Scientist: The target is peptidyl-prolyl cis-trans isomerase-like 3: MSVTLHTDVGDIKIEVFCERTPKTCENFLALCASNYYNGCVFHRNIKGFMVQTGDPTGTGRGGSSIWAKKFEDEYSEYLKHNVRGVVSMANNGPNTNGSQFFITYGKQPHLDMKYTVFGKVIDGLETLDELEKLPVNEKTYRPLNDVHIKDITIHANPFAQ

The starting nanobody, numbered sequentially, is: QVQLVETGGGLVQAGGSLRLSCAASGNILNIFIMGWYRQAPGKQRELVAAISIFGYTNYADSVQGRFTISRDNAKNAVYLQMNSLTPEDTAVYFCNAQIKLRDPSGRIYAYWGQGTQVTVSS

Predicted complex (target, then binder):
Amino acid sequence: MSVTLHTDVGDIKIEVFCERTPKTCENFLALCASNYYNGCVFHRNIKGFMVQTGDPTGTGRGGSSIWAKKFEDEYSEYLKHNVRGVVSMANNGPNTNGSQFFITYGKQPHLDMKYTVFGKVIDGLETLDELEKLPVNEKTYRPLNDVHIKDITIHANPFAQ
Amino acid sequence: QVQLVETGGGLVQAGGSLRLSCAASGNILNIFIMGWYRQAPGKQRELVAAISIFGYTNYADSVQGRFTISRDNAKNAVYLQMNSLTPEDTAVYFCNAQIKLRDPSGRIYAYWGQGTQVTVSS
Repeated sequence: MSVTLHTDVGDIKIEVFCERTPKTCENFLALCASNYYNGCVFHRNIKGFMVQTGDPTGTGRGGSSIWAKKFEDEYSEYLKHNVRGVVSMANNGPNTNGSQFFITYGKQPHLDMKYTVFGKVIDGLETLDELEKLPVNEKTYRPLNDVHIKDITIHANPFAQ
Repeated sequence: QVQLVETGGGLVQAGGSLRLSCAASGNILNIFIMGWYRQAPGKQRELVAAISIFGYTNYADSVQGRFTISRDNAKNAVYLQMNSLTPEDTAVYFCNAQIKLRDPSGRIYAYWGQGTQVTVSS
């Protein structure tokens, strides 16, 4: 299972790890299918660290799961923040997953077993390069000009277009 | 330009029932979550029940088993059936919805109704 984020600065194709993170995958794919993420901004972008999105309010404090409540973490020793392009759920402490997620710009082992890794970028690393170099507010790390997920294509096969 | 209009509040004896309704109108593309919050005098507003666009529900512990939330997506409406009411359920009940507008921004906004009073007498 894979999705393509169609963003203002290019496409990002993500493989979603449904077997090891079944609840997180169900939530993420359902939110994609319902157009929940359409129009979301990348509201927090920290060079060398990660870019965060998935809050349809755009504030960084919003977003809900498909169950209308926070849900549990799904850690795996096989899924770590070990490369550029790891996709992981944002949270506000243990078992507080909603809708927000981030994509790593590099290895971030201090996030392991604290955030649910549920996917990886499989195409569009050049789009991550474009995101990473965007100028941001020095205090909030919000891009000075909003960058949006325009819409999302869901693929039944990671190699489908 | 969204309005949430609550109806169905009032005075009821302990052990009784009420049904609250809330209808959303305006330039709505989707309503992802609808729900009810309540606020008693001197207390903070608290979640009572919420229902997602897929029909999943979430209830406060204090109302679980007594209250039932449902929604009608065609009417952009949410309902709260409240049974076995006690004086502790007395509060102003507010409809809340997370709504995507038809505008090109694609953003979701939280909207609130004006509230409806529920009073449970002993």

Colleague: All the structures and binding effects here are computed predictions, not laboratory measurements.

Scientist: What happens with Ile33→Phe and Tyr56→Phe in the binder?

Colleague: Predicted affinity is much lower. Ile33 in CDR1 rests against target Ala68, and Tyr56 in CDR2 against target Ile66 and Trp67. The variant cannot be placed reliably, and either the added bulk or the missing hydroxyl could be responsible.

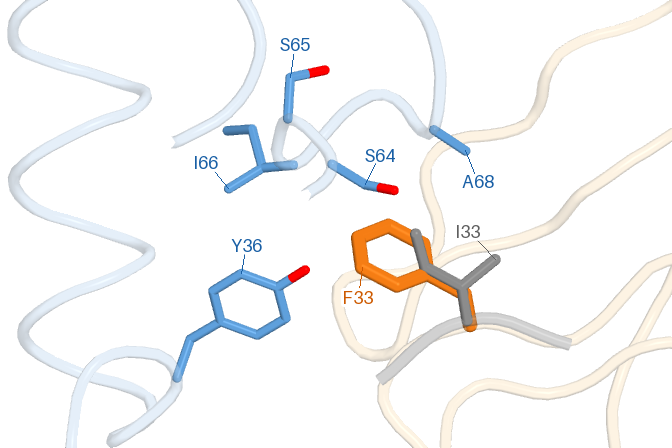
Ile33→Phe near target Ile66 and Ala68, with the old side chain gray, the new one orange and target residues blue. These views use one predicted model apiece and draw its polar contacts as dashes; the description keeps to bonds found in a majority of the models.

Scientist: And Ile33→Ala with Phe54→Ile?

Colleague: The modelled interface deteriorates sharply, leaving no dependable arrangement. Phe54 in CDR2 normally covers target Ala30, Ser34 and Ile66. Both mutations shrink hydrophobic side chains, which may leave gaps.

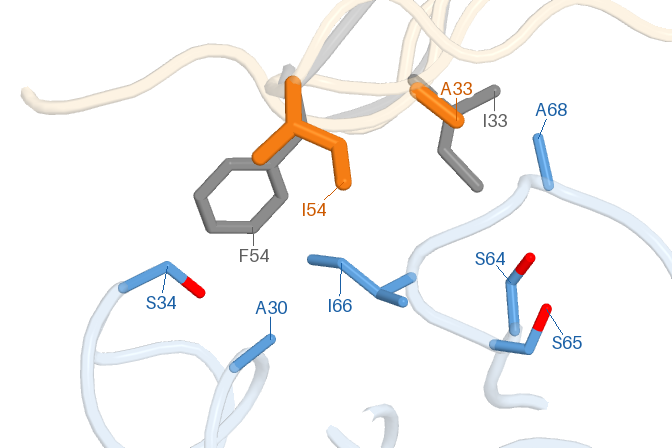
Ile33→Ala and Phe54→Ile beside target Ala30, Ser34, Ile66 and Ala68.

Scientist: How about Ser52→Tyr with Lys100→Ser?

Colleague: That pair is predicted to weaken binding greatly, and its placement is uncertain. Ser52 in CDR2 hydrogen-bonds to the backbone of target Ile66, and Lys100 in CDR3 to that of target Asn35 and Asn38. Tyrosine may be too large for the first role, or serine too short for the second.

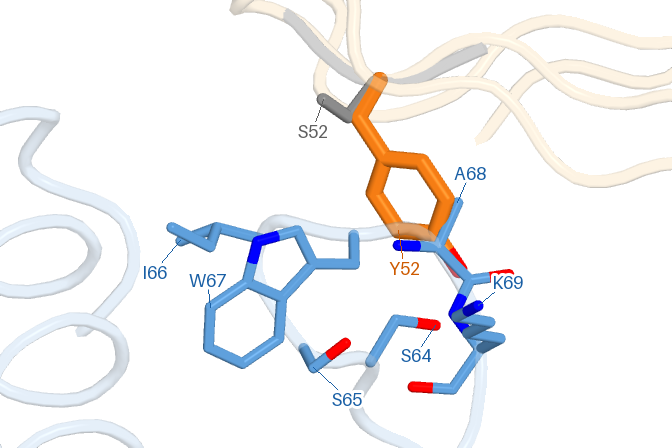
Ser52→Tyr, laid onto the earlier design's pose, near target Ile66 and Trp67.

Scientist: What does Arg107→Asp do alone?

Colleague: Predicted binding is strongly reduced, with no trustworthy complex. Arg107 in CDR3 forms a salt bridge with target Asp146, though it also lies near the positive target Arg142. Reversing the charge plausibly turns attraction to Asp146 into repulsion.

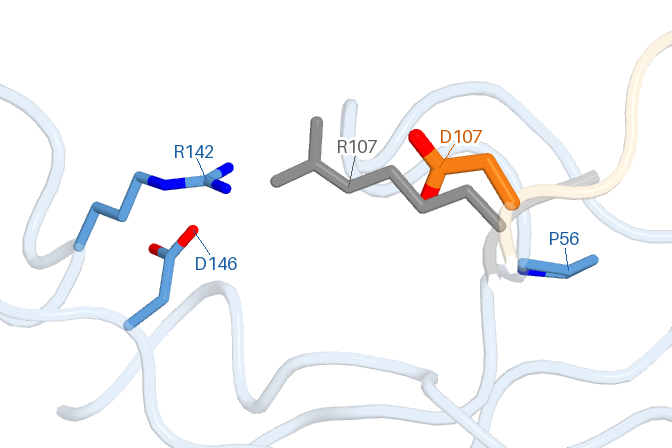
Arg107→Asp with target Arg142 and Asp146.

Scientist: And Gln98→Glu, also in CDR3?

Colleague: Predicted affinity is higher, and this variant becomes the template, the design that further mutations are made on. Both side chains hydrogen-bond to target Ser64. A charged carboxylate may accept that bond more strongly than an amide does.

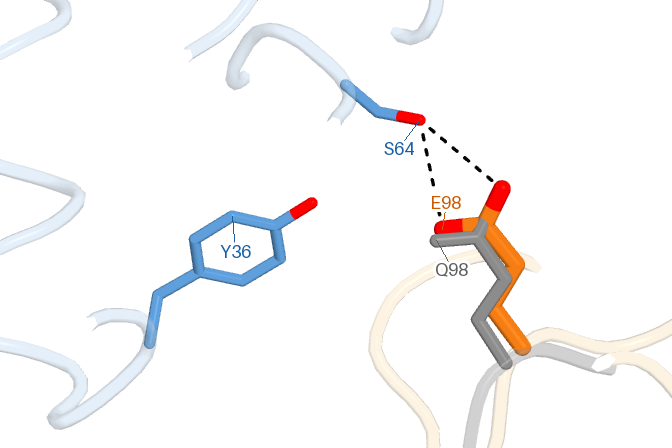
Gln98→Glu beside target Tyr36 and Ser64.

Scientist: On that template, what about Phe54→Leu with Lys100→Phe?

Colleague: Predicted binding is heavily reduced, and the variant finds no convincing position. Leucine offers less surface than the ring covering target Ala30, Ser34 and Ile66, while a phenylalanine side chain cannot donate lysine's hydrogen bonds. Either loss might be enough.

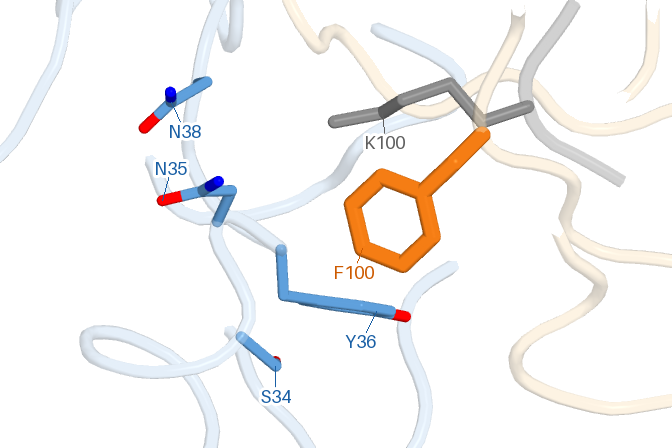
Lys100→Phe near target Asn35, Tyr36 and Asn38.

Scientist: How do Asn58→Trp and Ser105→Gly fare?

Colleague: They are predicted to weaken binding considerably. In CDR2, tryptophan keeps Asn58's contact with target Lys69 but loses its hydrogen bond to the backbone of target Ala68. Position 105 in CDR3 only grazes target Gly39 either way. The lost bond is the likelier cause, though glycine could also loosen the loop.

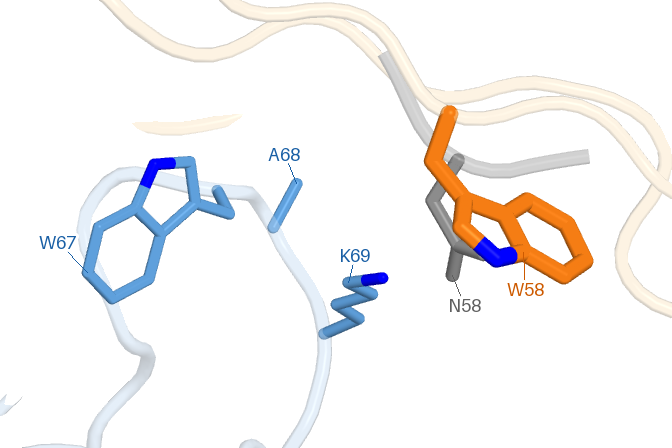
Asn58→Trp beside target Ala68 and Lys69.

Scientist: What about Tyr56→Val?

Colleague: The modelled interface deteriorates badly, and no reliable complex emerges. In this template, Tyr56 hydrogen-bonds to target Glu26 as well as lying against target Ile66 and Trp67. Valine is probably too short to cover that hydrophobic pair.

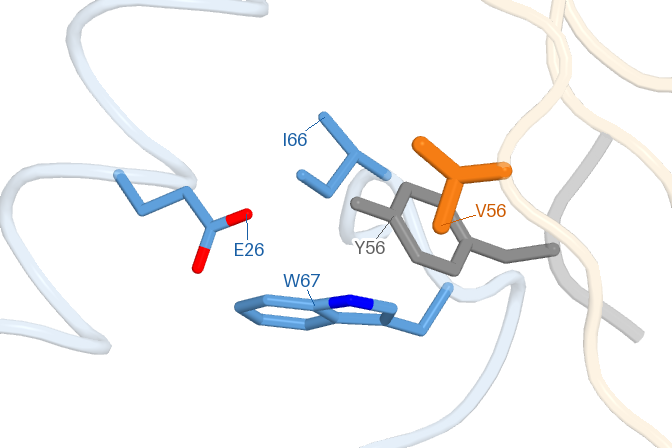
Tyr56→Val with target Glu26, Ile66 and Trp67.

Scientist: And Phe32→Ile together with Ser52→Gly?

Colleague: Predicted affinity is far lower, with the binder's position unresolved. Phe32 in CDR1 leans on target Tyr36, and Ser52 bonds to the backbone of target Ile66. This step removes both a ring and a hydroxyl, so their effects cannot be separated.

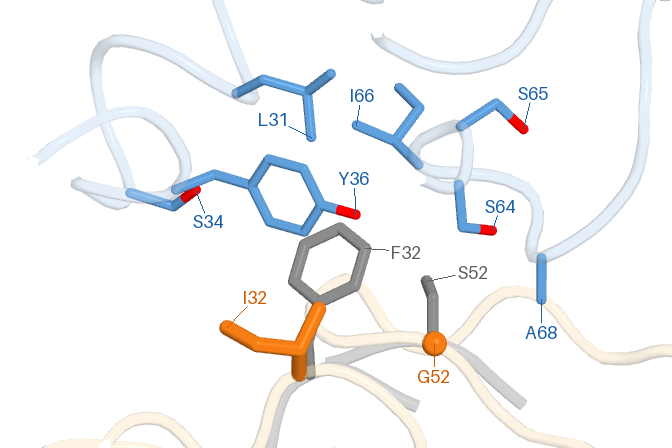
Phe32→Ile and Ser52→Gly near target Tyr36 and Ile66.

Scientist: What does Phe32→Asn do by itself?

Colleague: It is predicted to weaken binding severely, and the model settles on no arrangement. A small polar amide seems a poor substitute for the ring against target Tyr36.

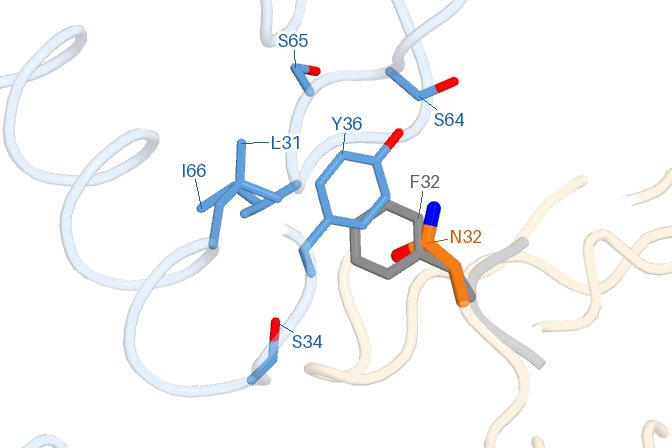
Phe32→Asn near target Ser34 and Tyr36.

Scientist: How about Phe32→Thr with Ile51→Trp?

Colleague: Predicted binding is reduced. Threonine still meets target Tyr36, so a ring is not essential for that contact. Ile51 in CDR2 only brushes target Ala68, and tryptophan makes no consistent contact. Binder Tyr56 also loses its bond to target Glu26. Either mutation could be responsible.

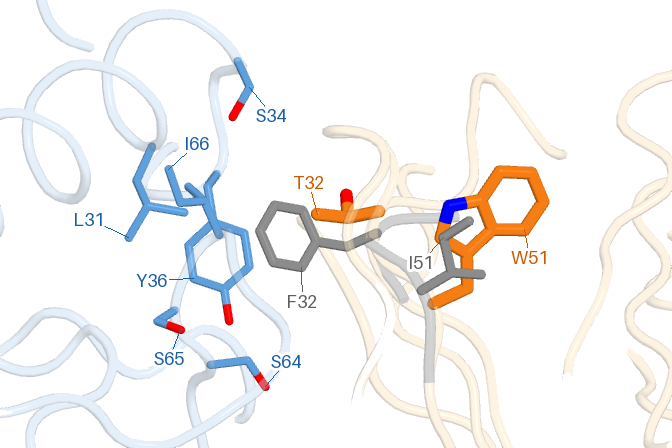
Phe32→Thr and Ile51→Trp with target Tyr36 and Ile66.

Scientist: And Ile33→Leu?

Colleague: Predicted binding is essentially unchanged, so the template stays. Leucine, similar in size and character, sits against target Ala68 as isoleucine does. The bond from binder Tyr56 to target Glu26 disappears here too, which suggests it matters little.

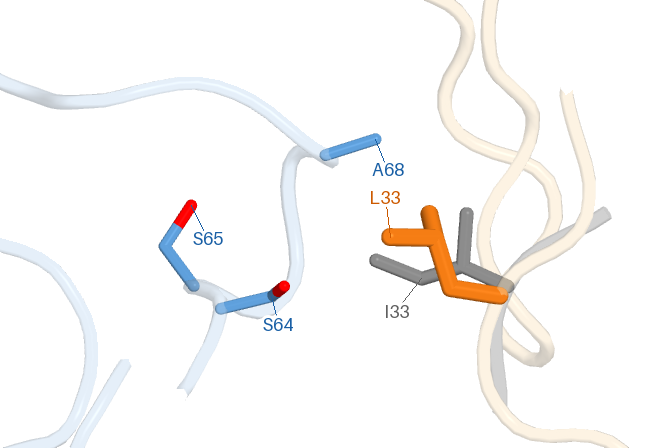
Ile33→Leu beside target Ala68.

Scientist: What comes of Tyr56→Met and Arg107→Met?

Colleague: Predicted affinity is lower. Met56 keeps contact with target Ile66 and Trp67 but has no bond to target Glu26. Arg107, which in this template sits near target Arg142 without its earlier salt bridge, gives way to a methionine touching target Thr57. Relieving that repulsion may not make up for losing the ring at 56.

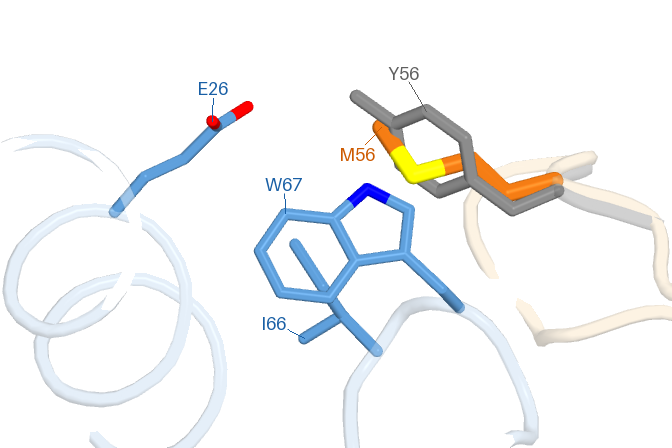
Tyr56→Met with target Glu26, Ile66 and Trp67.

Scientist: And Phe32→Tyr with Tyr56→His?

Colleague: The modelled interface improves greatly, making this the new template. Tyr32 keeps the contact with target Tyr36, settles against target Ser34 and hydrogen-bonds to its backbone. His56 still lies against target Ile66 and Trp67, without the Glu26 bond. Tyrosine's added hydroxyl is an appealing explanation, but neither mutation is seen alone.

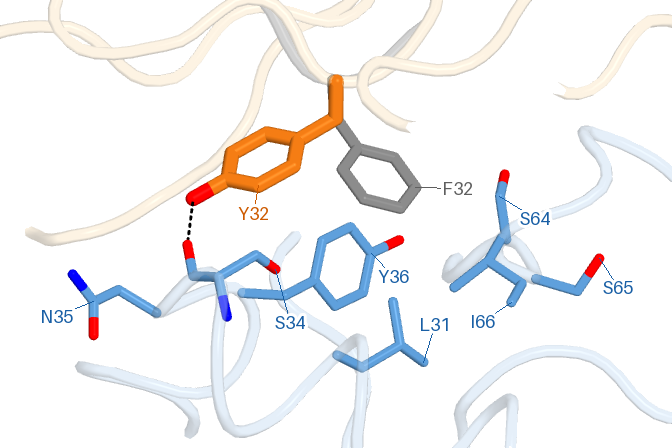
Phe32→Tyr beside target Ser34 and Tyr36.

Scientist: From there, what about Phe54→Leu with Ile108→Arg?

Colleague: Predicted binding is drastically reduced, with no credible placement. Ile108 in CDR3 nestles against target Tyr36 and Pro56, and shares a backbone-to-backbone hydrogen bond with Pro56. Arginine brings charge to that nonpolar spot, while leucine again removes the ring over target Ala30, Ser34 and Ile66. Both could contribute.

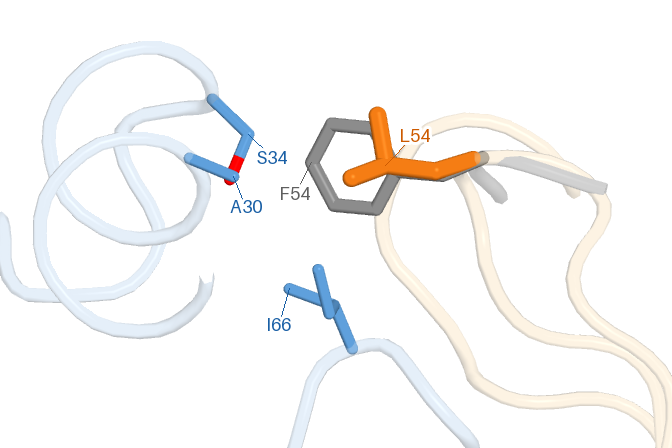
Phe54→Leu, laid onto the earlier design's pose, with target Ala30, Ser34 and Ile66.

Scientist: How do Gly106→Phe and Ile108→Leu fare?

Colleague: Together they are predicted to strengthen binding, and both enter the template. Leu108 keeps isoleucine's contacts and also reaches target Thr57. Phe106 in CDR3 only skims target Asn38 and Pro56, as glycine does, plus Gly39. Binder Lys100 gains a bond to the backbone of target Tyr36, and binder Arg107 now rests on target Thr57 and Gly58. The whole loop seems to sit more snugly.

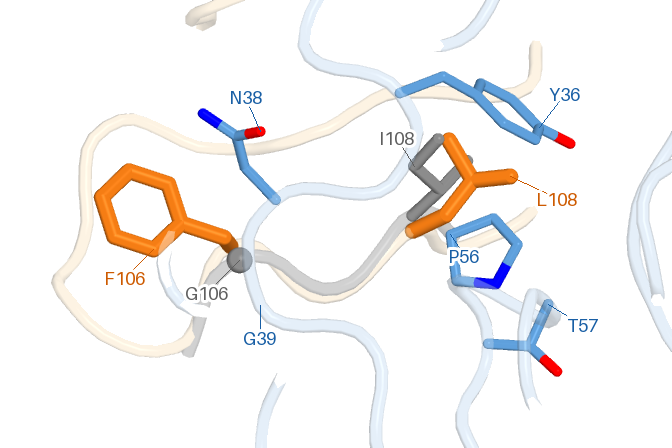
Gly106→Phe and Ile108→Leu near target Tyr36, Pro56 and Thr57.

Scientist: What about Tyr32→Ser with Asn58→Pro?

Colleague: Predicted affinity is much lower, and the complex is poorly defined. Serine likely cannot span target Ser34 and Tyr36 as tyrosine does. Proline cannot donate a hydrogen bond to the backbone of target Ala68, and it may distort the binder's own backbone.

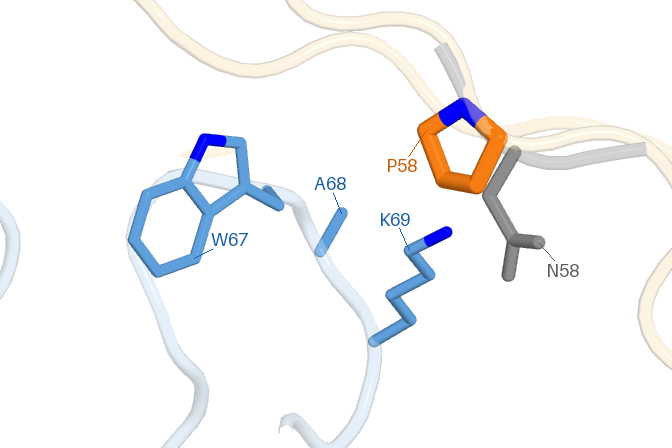
Asn58→Pro beside target Ala68 and Lys69.

Scientist: And Tyr32→His with Ser105→Thr?

Colleague: The modelled interface deteriorates markedly. His32 still touches target Tyr36 but loses both the contact and the hydrogen bond with target Ser34. Thr105, like serine, hardly meets target Gly39, and binder Leu108 loses its contact with target Thr57. Histidine's shorter reach is a plausible cause, though threonine may also shift CDR3.

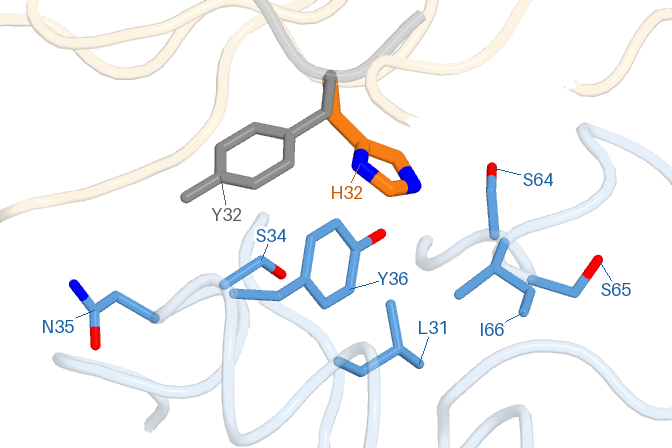
Tyr32→His near target Ser34 and Tyr36.

Scientist: Which design comes out best overall?

Colleague: The template carrying Phe32→Tyr, Tyr56→His, Gln98→Glu, Gly106→Phe and Ile108→Leu. Its predicted affinity is far higher than the starting design's, and its interface is modelled with confidence.

Its sequence is: QVQLVETGGGLVQAGGSLRLSCAASGNILNIYIMGWYRQAPGKQRELVAAISIFGHTNYADSVQGRFTISRDNAKNAVYLQMNSLTPEDTAVYFCNAEIKLRDPSFRLYAYWGQGTQVTVSS

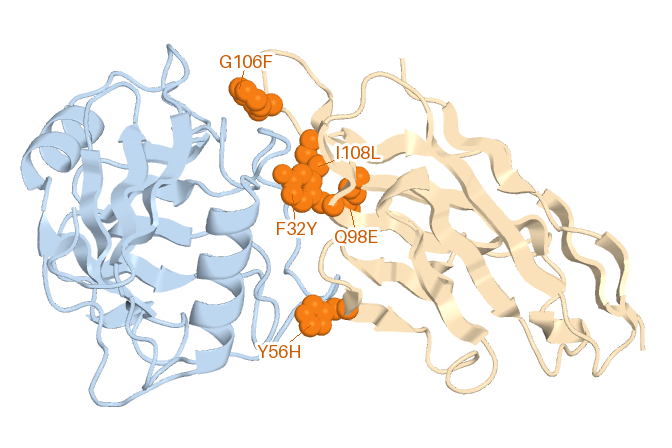
The whole final complex, with the target pale blue, the binder pale orange and side chains that differ from the start as orange spheres.

Scientist: So what does this target want from a binder?

Colleague: The predictions favor hydrophobic cover combined with hydrogen bonds to the target's backbone. In CDR1, that means tyrosine at 32 against target Ser34 and Tyr36, and isoleucine or leucine at 33 against Ala68. In CDR2, it means phenylalanine at 54 over target Ala30, Ser34 and Ile66, and histidine or tyrosine at 56 against Ile66 and Trp67. Ser52 and Asn58 supply bonds to the backbone of target Ile66 and Ala68.

In CDR3, the predictions favor Lys100 for the backbone of target Asn35, Tyr36 and Asn38, Arg107 along target Thr57 and Gly58, and Leu108 against target Tyr36, Pro56 and Thr57, accompanied by Phe106. Glutamate is preferred at 98, although its bond to target Ser64 is not among the final design's main contacts.

The clearest things to avoid are asparagine at 32, valine at 56 and aspartate at 107, each costly on its own. Shrinking Phe54, replacing Ser52, Asn58 or Lys100, and putting arginine at 108 also look unfavorable, though that evidence comes only from paired mutations.